# A nanobody on the helices and loops of a Corynebacterium dehydrogenase

The surface this nanobody covers has an alanine-rich helix end at its centre, with proline-containing loops on one side and, on the other, a tyrosine-bearing loop that leads into an acidic helix. It belongs to a Corynebacterium D-isomer specific 2-hydroxyacid dehydrogenase, NAD binding domain protein.

Target sequence: MGGGRKRHTQVAATCPGEAIPPRSQAETTPPDIQTIGIVGVGKLGSALGQVAAAAGFKILATSRPGPMREAIISTVLPTTTVVDYEELASLADVVIFAVPNTEVANFDLSKVRGTIIDATNPWEATGTNSAESVTTADLAKRSPGAHIAKTLNHVSYEELISDYRTPEEIAEGAPRRAIAVMSTDPAALEAARATVEAFGFEPVPVDVSVGKRFRPDGDLFGACLSADQMRQAVEE

Starting nanobody (VHH), 116 residues: QVQLQESGGGLVQAGGSLRLSCAASGNINWIRTMGWYRQAPGKEREFVAGINILKIRYADSVKGRFTISRDNAKNTVYLQMNSLKPEDTAVYYCAAVLGYGQLWYWGQGTQVTVSS

The predicted pose of the binder on its target:
């Protein structure tokens, strides 16, 4: 992890003379991902914004225009900056879509400078509603220059908050819940992996061919697994 | 870079109280969590308490006696230590974690001595 071209860096604070068992190395370059944009501030988007803020990211948020938009977003995500979609898309390093699945196609994905995370779910199980849902592959096809990954859609918003692990918990060996990450775009896959890791979960890259298993009607949707359990499960 | 300044240590009788403070300055935009660790003579540094916007955590040995809190405006964390015991004697270090949790900053430490 860590960025860049050059040497990394140093503890800013003085340590005592005894060895320091945890990490004492200072960072020499900023992380590649610093700003996360959240599109949609329903229950999932609000939870993702809270986890992202706890992870130290700068958060931009937007939703459909309305008379109370800024007030609502400021209430549920008080540490975020409320902006228009186009400003969010140009500034964020990662843009997470947490709107209803059928609404993602209404956004011009070509405006997104960074990586797109599709966290949406096609809740319709059958019939004509199923035909109107949009897959991540459909989004990539519609926006060929976009860098898109699928992740963060298969854990409930309550469990994102309850299962988040802090850096000291991780340093003490607390197990992390696995979250599947999927993309055929290597840059998007790495950005999604880094984001999930920063959120205090263990990212597990899985082949896009198993994506249906992580949708609402799939057998792995909502499953609370370790990374090893998830790797084994996707092979079955 | 981040600088951490502890204050509030000292000598106190068993059963007494102390309040430690840690002020963070510098490039503080990326701090995700702050906390307290301690190191007694001849022992490894151990976790005491940690705080971020979602969670507060305590080591089992201090639960119910110590309280961590944060002043949102000042990037300052506090450790209220009540019902102090001689085994709480240690150097207390403030820690701040930035980025993806890869980068830890430490204060210089403040001595807490609990006499019987």
């Amino acid at each position: 992890m860590g960025g860049g071209r050059k040497r990394h860096t140093q503890v800013a604070a003085t340590c005592p003379g005894e060895a320091i068992p945890p990490r004492s190395q200072a960072e020499t370059t900023p992380p590649d991902i610093q700003t996360i944009g959240i599109v949609g501030v329903g229950k999932l988007g609000s939870a993702l914004g809270q986890v992202a803020a706890a992870a130290g990211f700068k958060i931009l948020a937007t939703s459909r225009p309305g008379p109370m938009r800024e007030a609502i977003i400021s209430t549920v995500l008080p540490t975020t900056t409320v902006v228009d979609y186009e400003e969010l898309a140009s500034l964020a390093d990662v843009v997470i879509f947490a709107v209803p699945n059928t609404e993602v196609a209404n956004f011009d994905l070509s405006k997104v400078r960074g990586t797109i995370i599709d966290a949406t779910n096609p809740w319709e199980a059958t019939g004509t509603n199923s035909a109107e849902s949009v897959t991540t592959a459909d989004l990539a096809k519609r926006s060929p220059g976009a860098h898109i990954a699928k992740t963060l859609n298969h854990v409930s918003y309550e469990e994102l908050i309850s299962d988040y692990r802090t850096p000291e918990e991780i340093a003490e060996g607390a197990p992390r819940r696995a979250i599947a990450v999927m993309s055929t775009d290597p840059a998007a896959l790495e950005a999604a992996r880094a984001t999930v890791e920063a959120f205090g979960f263990e990212p597990v890259p899985v082949d896009v061919s198993v994506g249906k298993r992580f949708r609402p009607d799939g057998d792995l949707f909502g499953a609370c697994l370790s990374a090893d359990q998830m790797r084994q499960a996707v092979e079955e | 870079q981040v600088q951490l300044q502890e204050s509030g240590g000292g000598l106190v009788q068993a059963g007494g109280s102390l309040r430690l403070s840690c002020a963070a300055s510098g490039n503080i935009n990326w701090i995700r969590t702050m906390g307290w660790y301690r190191q007694a003579p001849g022992k490894e540094r151990e976790f005491v308490a940690g705080i971020n916007i979602l969670k507060i955590r305590y080591a089992d040995s201090v639960k119910g006696r110590f309280t961590i809190s944060r002043d949102n405006a000042k990037n300052t964390v506090y450790l209220q230590m009540n019902s102090l015991k001689p085994e709480d004697t240690a150097v207390y270090y403030c820690a701040a974690v930035l980025g993806y949790g890869q980068l830890w900053y430490w204060g210089q430490g403040t001595q807490v001595t609990v006499s019987s």

Residues are numbered sequentially along each chain, not by an antibody scheme. Every structure and every effect on binding here is computed, so treat each as a plausible guess rather than a measurement.

At the start, the binder's CDR1 lays W30 against target Q34 and F57. In CDR2, binder L54 sits among mostly nonpolar side chains, while K55 and R57 form salt bridges with the acidic helix. CDR3 brings V97 and W104 against target P167. Each mutant is made from, and compared with, the best design so far, which we call the template.

## The base of CDR3 and the CDR1 loop

The first mutant, Y105R, trades an aromatic ring at the base of CDR3 for a positive charge. The predicted direction for binding is downward. Binder Y105 has no stable contact with the target, yet with arginine there the nanobody cannot be placed reliably. The contacts do not explain this, though the tyrosine may support the shape of its own loop. The starting design remains the template.

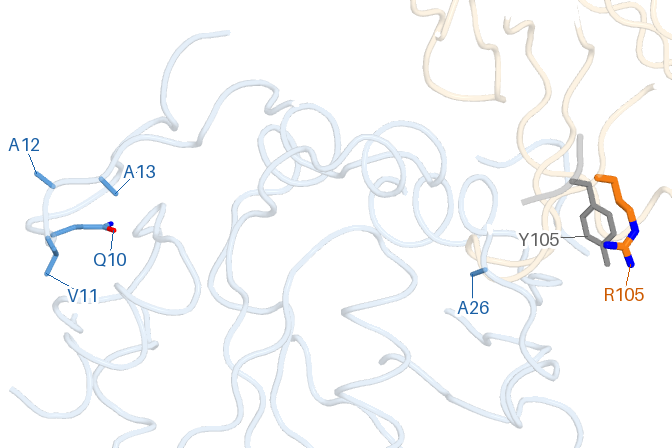
The Y105R swap near target Q10, V11, A12, A13 and A26, with the old side chain in gray, the new one in orange and target residues in blue. Only one of the repeated predictions is pictured each time, with dashes for its possible hydrogen bonds; the text goes by what most predictions agree on, which may be fewer bonds.

I31G removes a branched side chain from CDR1. In this mutant, predicted recognition of the target is greatly improved over the template. Binder I31 only grazes target G56, and G31 only grazes target A53, A54 and T79, so look at its neighbours. The nanobody shifts, and binder N29 and R32 gain hydrogen bonds to the backbone of target F57 and G56, respectively. Binder T33 now bonds backbone to backbone with target A54. In exchange, binder W30 leaves target Q34, and binder I53 leaves target A53 and A54.

Glycine takes up little room and allows unusual backbone angles, which probably lets CDR1 reach the helix end, where carbonyl groups lack hydrogen-bond partners within the helix. I31G joins the template.

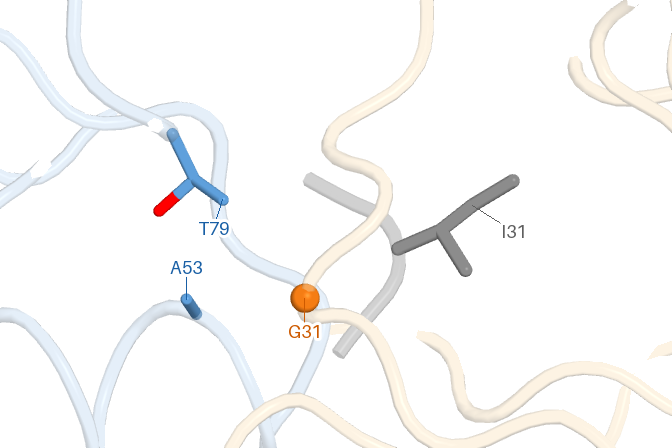
I31G beside target A53 and T79, with the old binder laid onto the new pose.

T33S takes a methyl group from a nearby CDR1 residue and keeps its hydroxyl. Modelled binding deteriorates sharply. Binder S33 retains threonine's hydrogen bonds to the backbone of target A54 and adds packing against target P167. Binder N52 also gains a hydrogen bond to target Y164, and binder Y100 meets target A194. These gains leave the decline unexplained, a reminder that more contacts need not mean a better design. The template keeps T33.

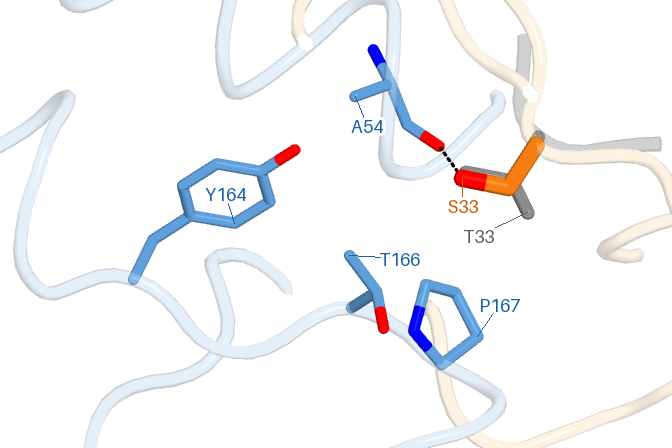
T33S with target A54, Y164, T166 and P167.

## The CDR3 tip and the central patch

G101D puts a short acidic side chain in CDR3. The computed effect on binding points steeply downward. Binder G101 brushes target A198, whereas D101 brushes target P30 in a shifted pose. Binder N52 gains its bond to target Y164 and binder K55 moves away from the like charge of target R165, both seemingly helpful. The cost may lie in placing a carboxylate by a nonpolar surface without a partner. The swap is dropped.

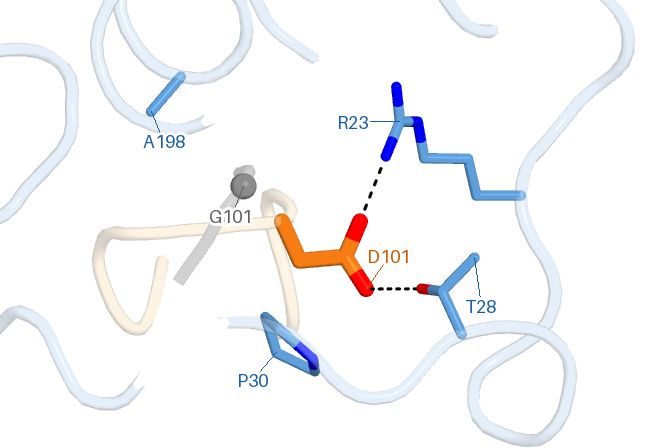
G101D with target R23, T28, P30 and A198.

The next mutant combines W30Y in CDR1, L54N in CDR2, and V97A and G99S in CDR3. Its predicted recognition of the target is far poorer than the template's, and no dependable pose emerges. In the template, binder W30 and G99 touch the target only lightly, but L54 nestles among target Q50, V51, A54, I161 and Y164, and binder V97 rests on target A55 and P167. Making the leucine polar and shortening the valine could both weaken nonpolar packing, although the swaps cannot be judged separately. None is kept.

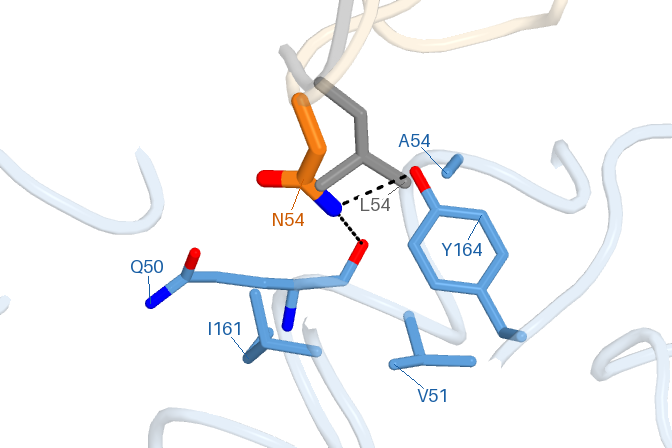
L54N among target Q50, V51, A54, I161 and Y164.

G31L returns a bulky side chain to CDR1. Expected binding deteriorates greatly. The pose moves, and binder L31 finds no lasting contact in place of glycine's light ones. Binder I53 regains target A53 and A54, and binder R57 leans on target E168, but the hydrogen bonds that binder N29, R32 and T33 gained with glycine disappear. This near reversal supports the idea that bulk at position 31 keeps the loop from the target's backbone. G31 stays.

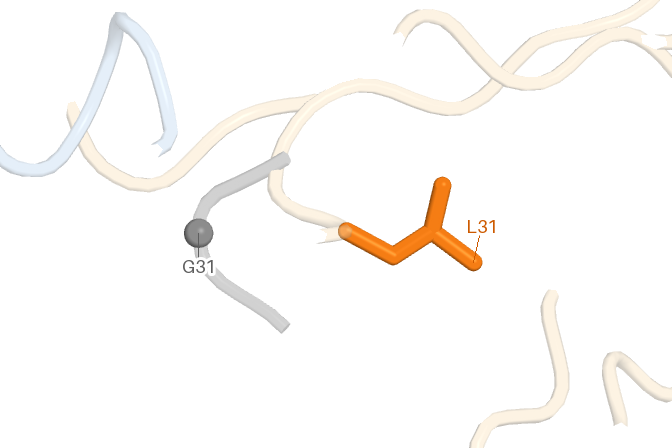
G31L, with the old binder laid onto the new pose and no target residue near enough to draw.

G99F adds an aromatic ring to CDR3. Predicted binding goes down. Binder G99 skims target A55, G56, F57 and A198, while F99 settles against target Q34. Next door, binder Y100 loses target I33 and picks up target A198. Farther off, binder R57 gains packing on target E168, and binder K55 parts from target R165. The ring may win its contact by displacing the neighbouring tyrosine. The template is unchanged.

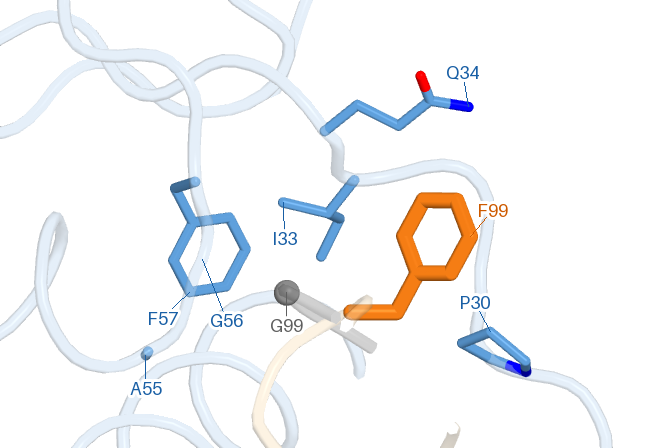
G99F with target P30, I33, Q34, A55, G56 and F57.

L54E makes the CDR2 leucine acidic. In this mutant, modelled recognition is much poorer than in the template. Where leucine fills the patch around target V51, I161 and Y164, glutamate yields no trustworthy placement. Stripping water from a charge to bury it on such a surface is costly, which is the likely reason and also fits the mutant containing L54N. The swap is set aside.

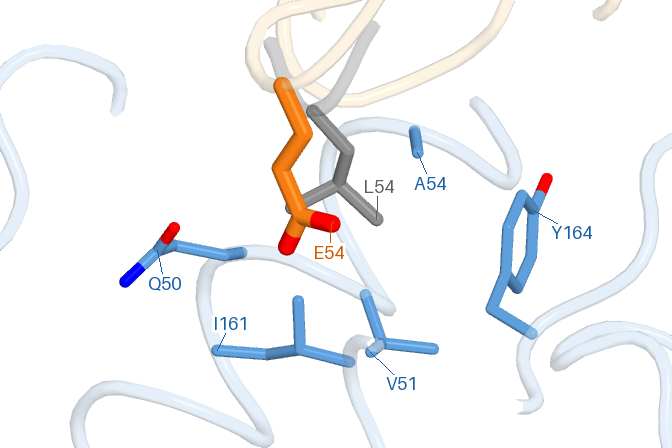
L54E laid onto the earlier design's pose, among target Q50, V51, A54, I161 and Y164.

## CDR1 and CDR3 around the helix end

N29F and G31N in CDR1 come together with G101S and Q102R in CDR3. Computed binding deteriorates severely, leaving the pose uncertain. In the template, binder N29 rests on target A53 and bonds to the backbone of target F57. Binder Q102 bonds to the backbone of target R165 and A198 and lies against target P167 and A198. Both amides are replaced, and both lightly touching glycines acquire side chains, so any of the swaps could contribute. None is carried forward.

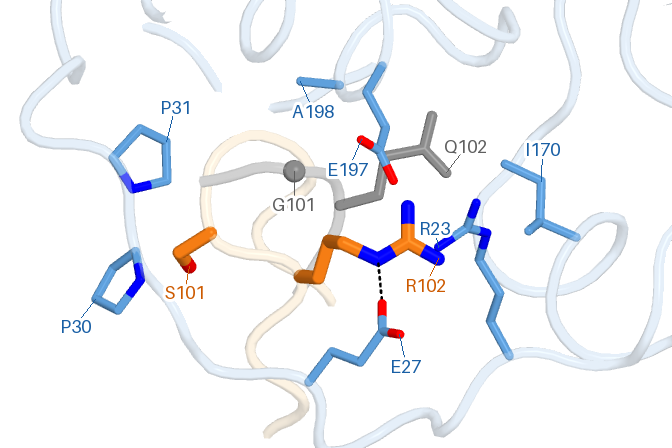
Q102R and G101S with target R23, E27, P30, P31, I170, E197 and A198.

Another mutant pairs G31S and T33I in CDR1 with G99S and Y100W in CDR3. The predicted direction is strongly downward, with no reliable complex to inspect. Isoleucine lacks the hydroxyl that binder T33 offers the backbone of target A54, and tryptophan needs more room than binder Y100, which lies on target P30, I33 and Q34. Both serines also add bulk near the helix end. Crowding is plausible, but no single cause is isolated, and the template stands.

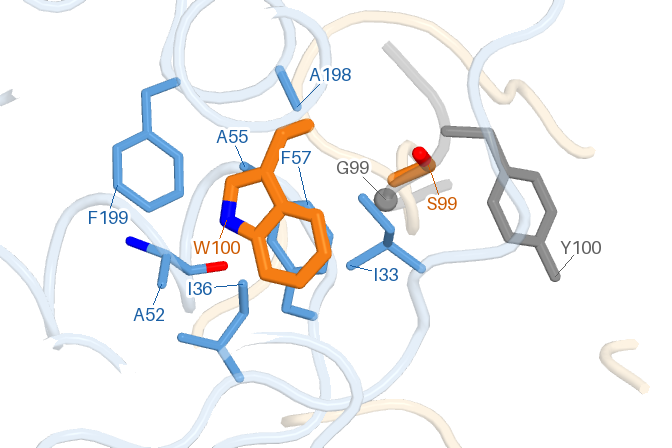
Y100W and G99S laid onto the earlier design's pose, with target residues including I33, A55, F57 and A198.

## CDR2 between the helices

N52K replaces a compact CDR2 amide with a long, positive side chain. Recognition is predicted to be far poorer than in the template. Binder N52 sits against target A54, and the lysine mutant has no convincing pose. Although target E168 and E169 are nearby, the site may be too tight for lysine to profit from their charge. N52 is retained.

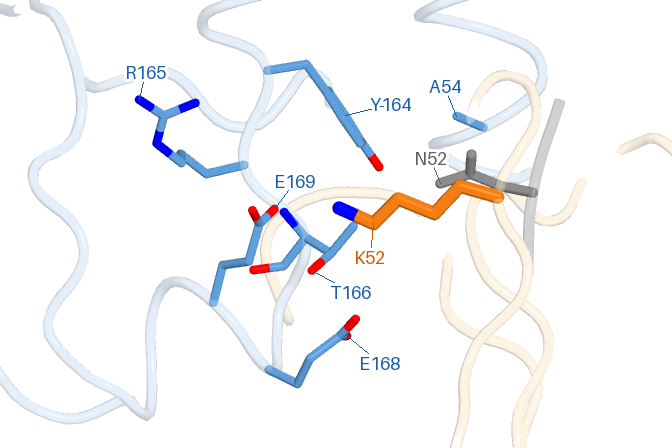
N52K laid onto the earlier design's pose, with target A54, Y164, R165, T166, E168 and E169.

N52Y in CDR2 arrives with N29Q, G31M and T33I in CDR1. Modelled binding falls a long way, and the pose is again unresolved. In the template, all of these binder positions lie by target A53 or A54, with binder N29 and T33 supplying hydrogen bonds. Every replacement is larger, which suggests a poor fit against the helix end without showing which swap matters most. All are discarded.

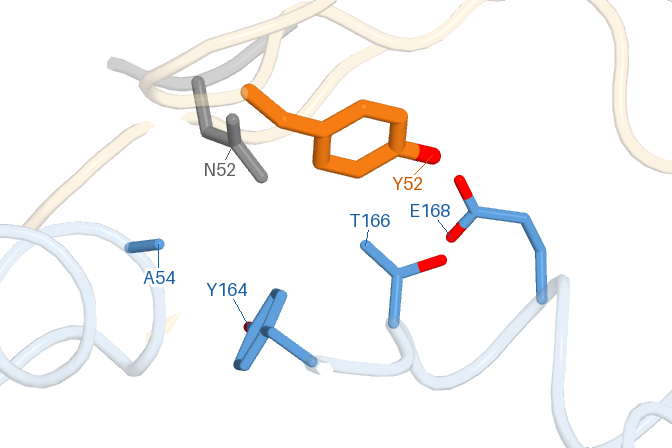
N52Y laid onto the earlier design's pose, with target A54, Y164, T166 and E168.

L54I moves the branch point of the CDR2 side chain while preserving its size and nonpolar character. Predicted binding moves upward. Binder I54 keeps target Q50, V51, I161 and Y164 but gives up target A54. Binder N52 bonds to target Y164, binder Y100 reaches target A194, and binder K55 draws away from target R165. Each of those neighbouring changes also occurs in a poorer mutant, so a better fit of isoleucine to the patch may be the explanation. L54I joins I31G in the template.

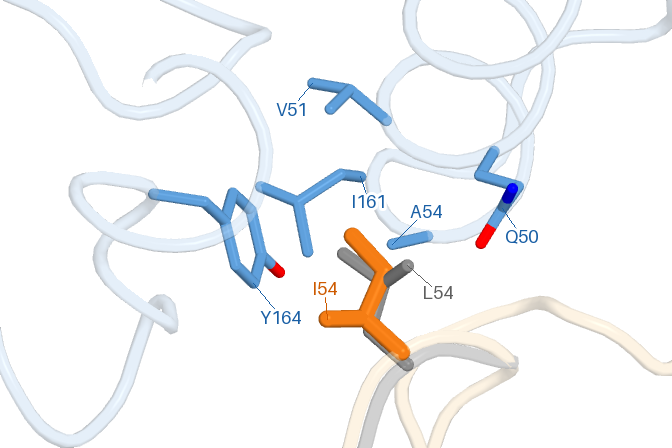
L54I among target Q50, V51, A54, I161 and Y164.

## The helix end and its flanking prolines

R32V and T33S in CDR1 are combined with G99A and G101L in CDR3. In this mutant, computed recognition is improved over the template. The pose shifts, and binder V32 stays against target G56 but lacks arginine's backbone bond to target A53. Binder S33 preserves threonine's contacts with target A54 and P167. Where the glycines make only glancing contact, binder A99 now packs against target A55 and bonds with it backbone to backbone, and binder L101 rests on target P30.

Elsewhere, binder I53 gains target A54 and P78, binder Y100 exchanges target P31 and A194 for Q34, and binder W104 leaves target Q25. The closer CDR3 contacts are a tempting explanation, but credit belongs to the set. Notice that it includes T33S, which fares very poorly alone on an earlier template. All four swaps are kept.

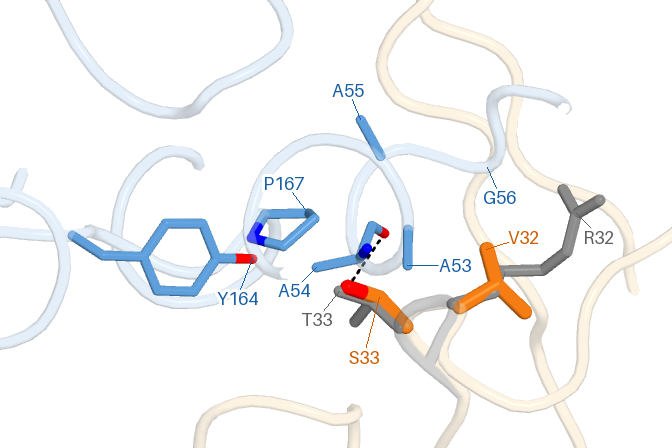
T33S and R32V with target A53, A54, A55, G56, Y164 and P167, the old binder laid onto the new pose.

## The whole interface

The best design carries I31G, R32V, T33S, L54I, G99A and G101L. It is predicted to bind far better than the start, and its interface is modelled with confidence.

Final sequence: QVQLQESGGGLVQAGGSLRLSCAASGNINWGVSMGWYRQAPGKEREFVAGINIIKIRYADSVKGRFTISRDNAKNTVYLQMNSLKPEDTAVYYCAAVLAYLQLWYWGQGTQVTVSS

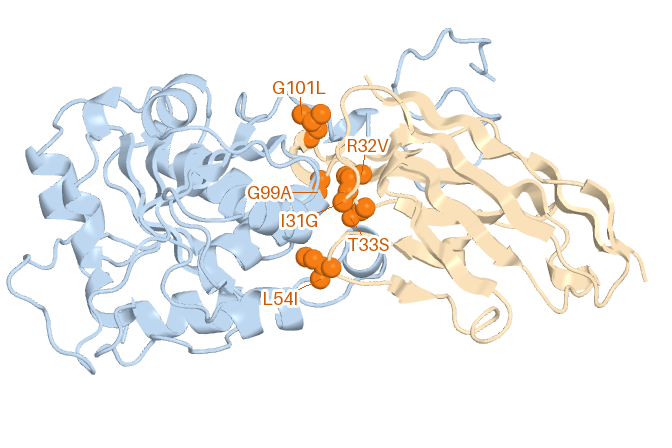
The final complex, with the target in pale blue, the binder in pale orange and side chains that differ from the start as orange spheres.

The predictions favor a binder that lies close to the target's backbone from A53 to F57, hydrogen bonding through binder N29, S33, A99 and Y100. Glycine at binder position 31 appears to make the CDR1 approach possible. Binder position 33 suits a small hydroxyl side chain, with serine supported only alongside its accompanying swaps, and position 52 suits a compact asparagine.

Around those bonds, the favored binder side chains are nonpolar or aromatic: isoleucine at 54 against target V51, I161 and Y164, tyrosine at 100 against target I33 and F57, and, within the final combination, alanine at 99 and leucine at 101. Binder V97 and W104 cover target P167, while binder K55 and R57 pair with the target's glutamates, although no mutant tests these four individually.

The models disfavor bulk at binder position 31, lysine at 52, phenylalanine at 99, an acid at 54 or 101, and arginine in place of Y105. Overall, they favor small residues where the binder meets the helix end and branched nonpolar ones on the patches beside it.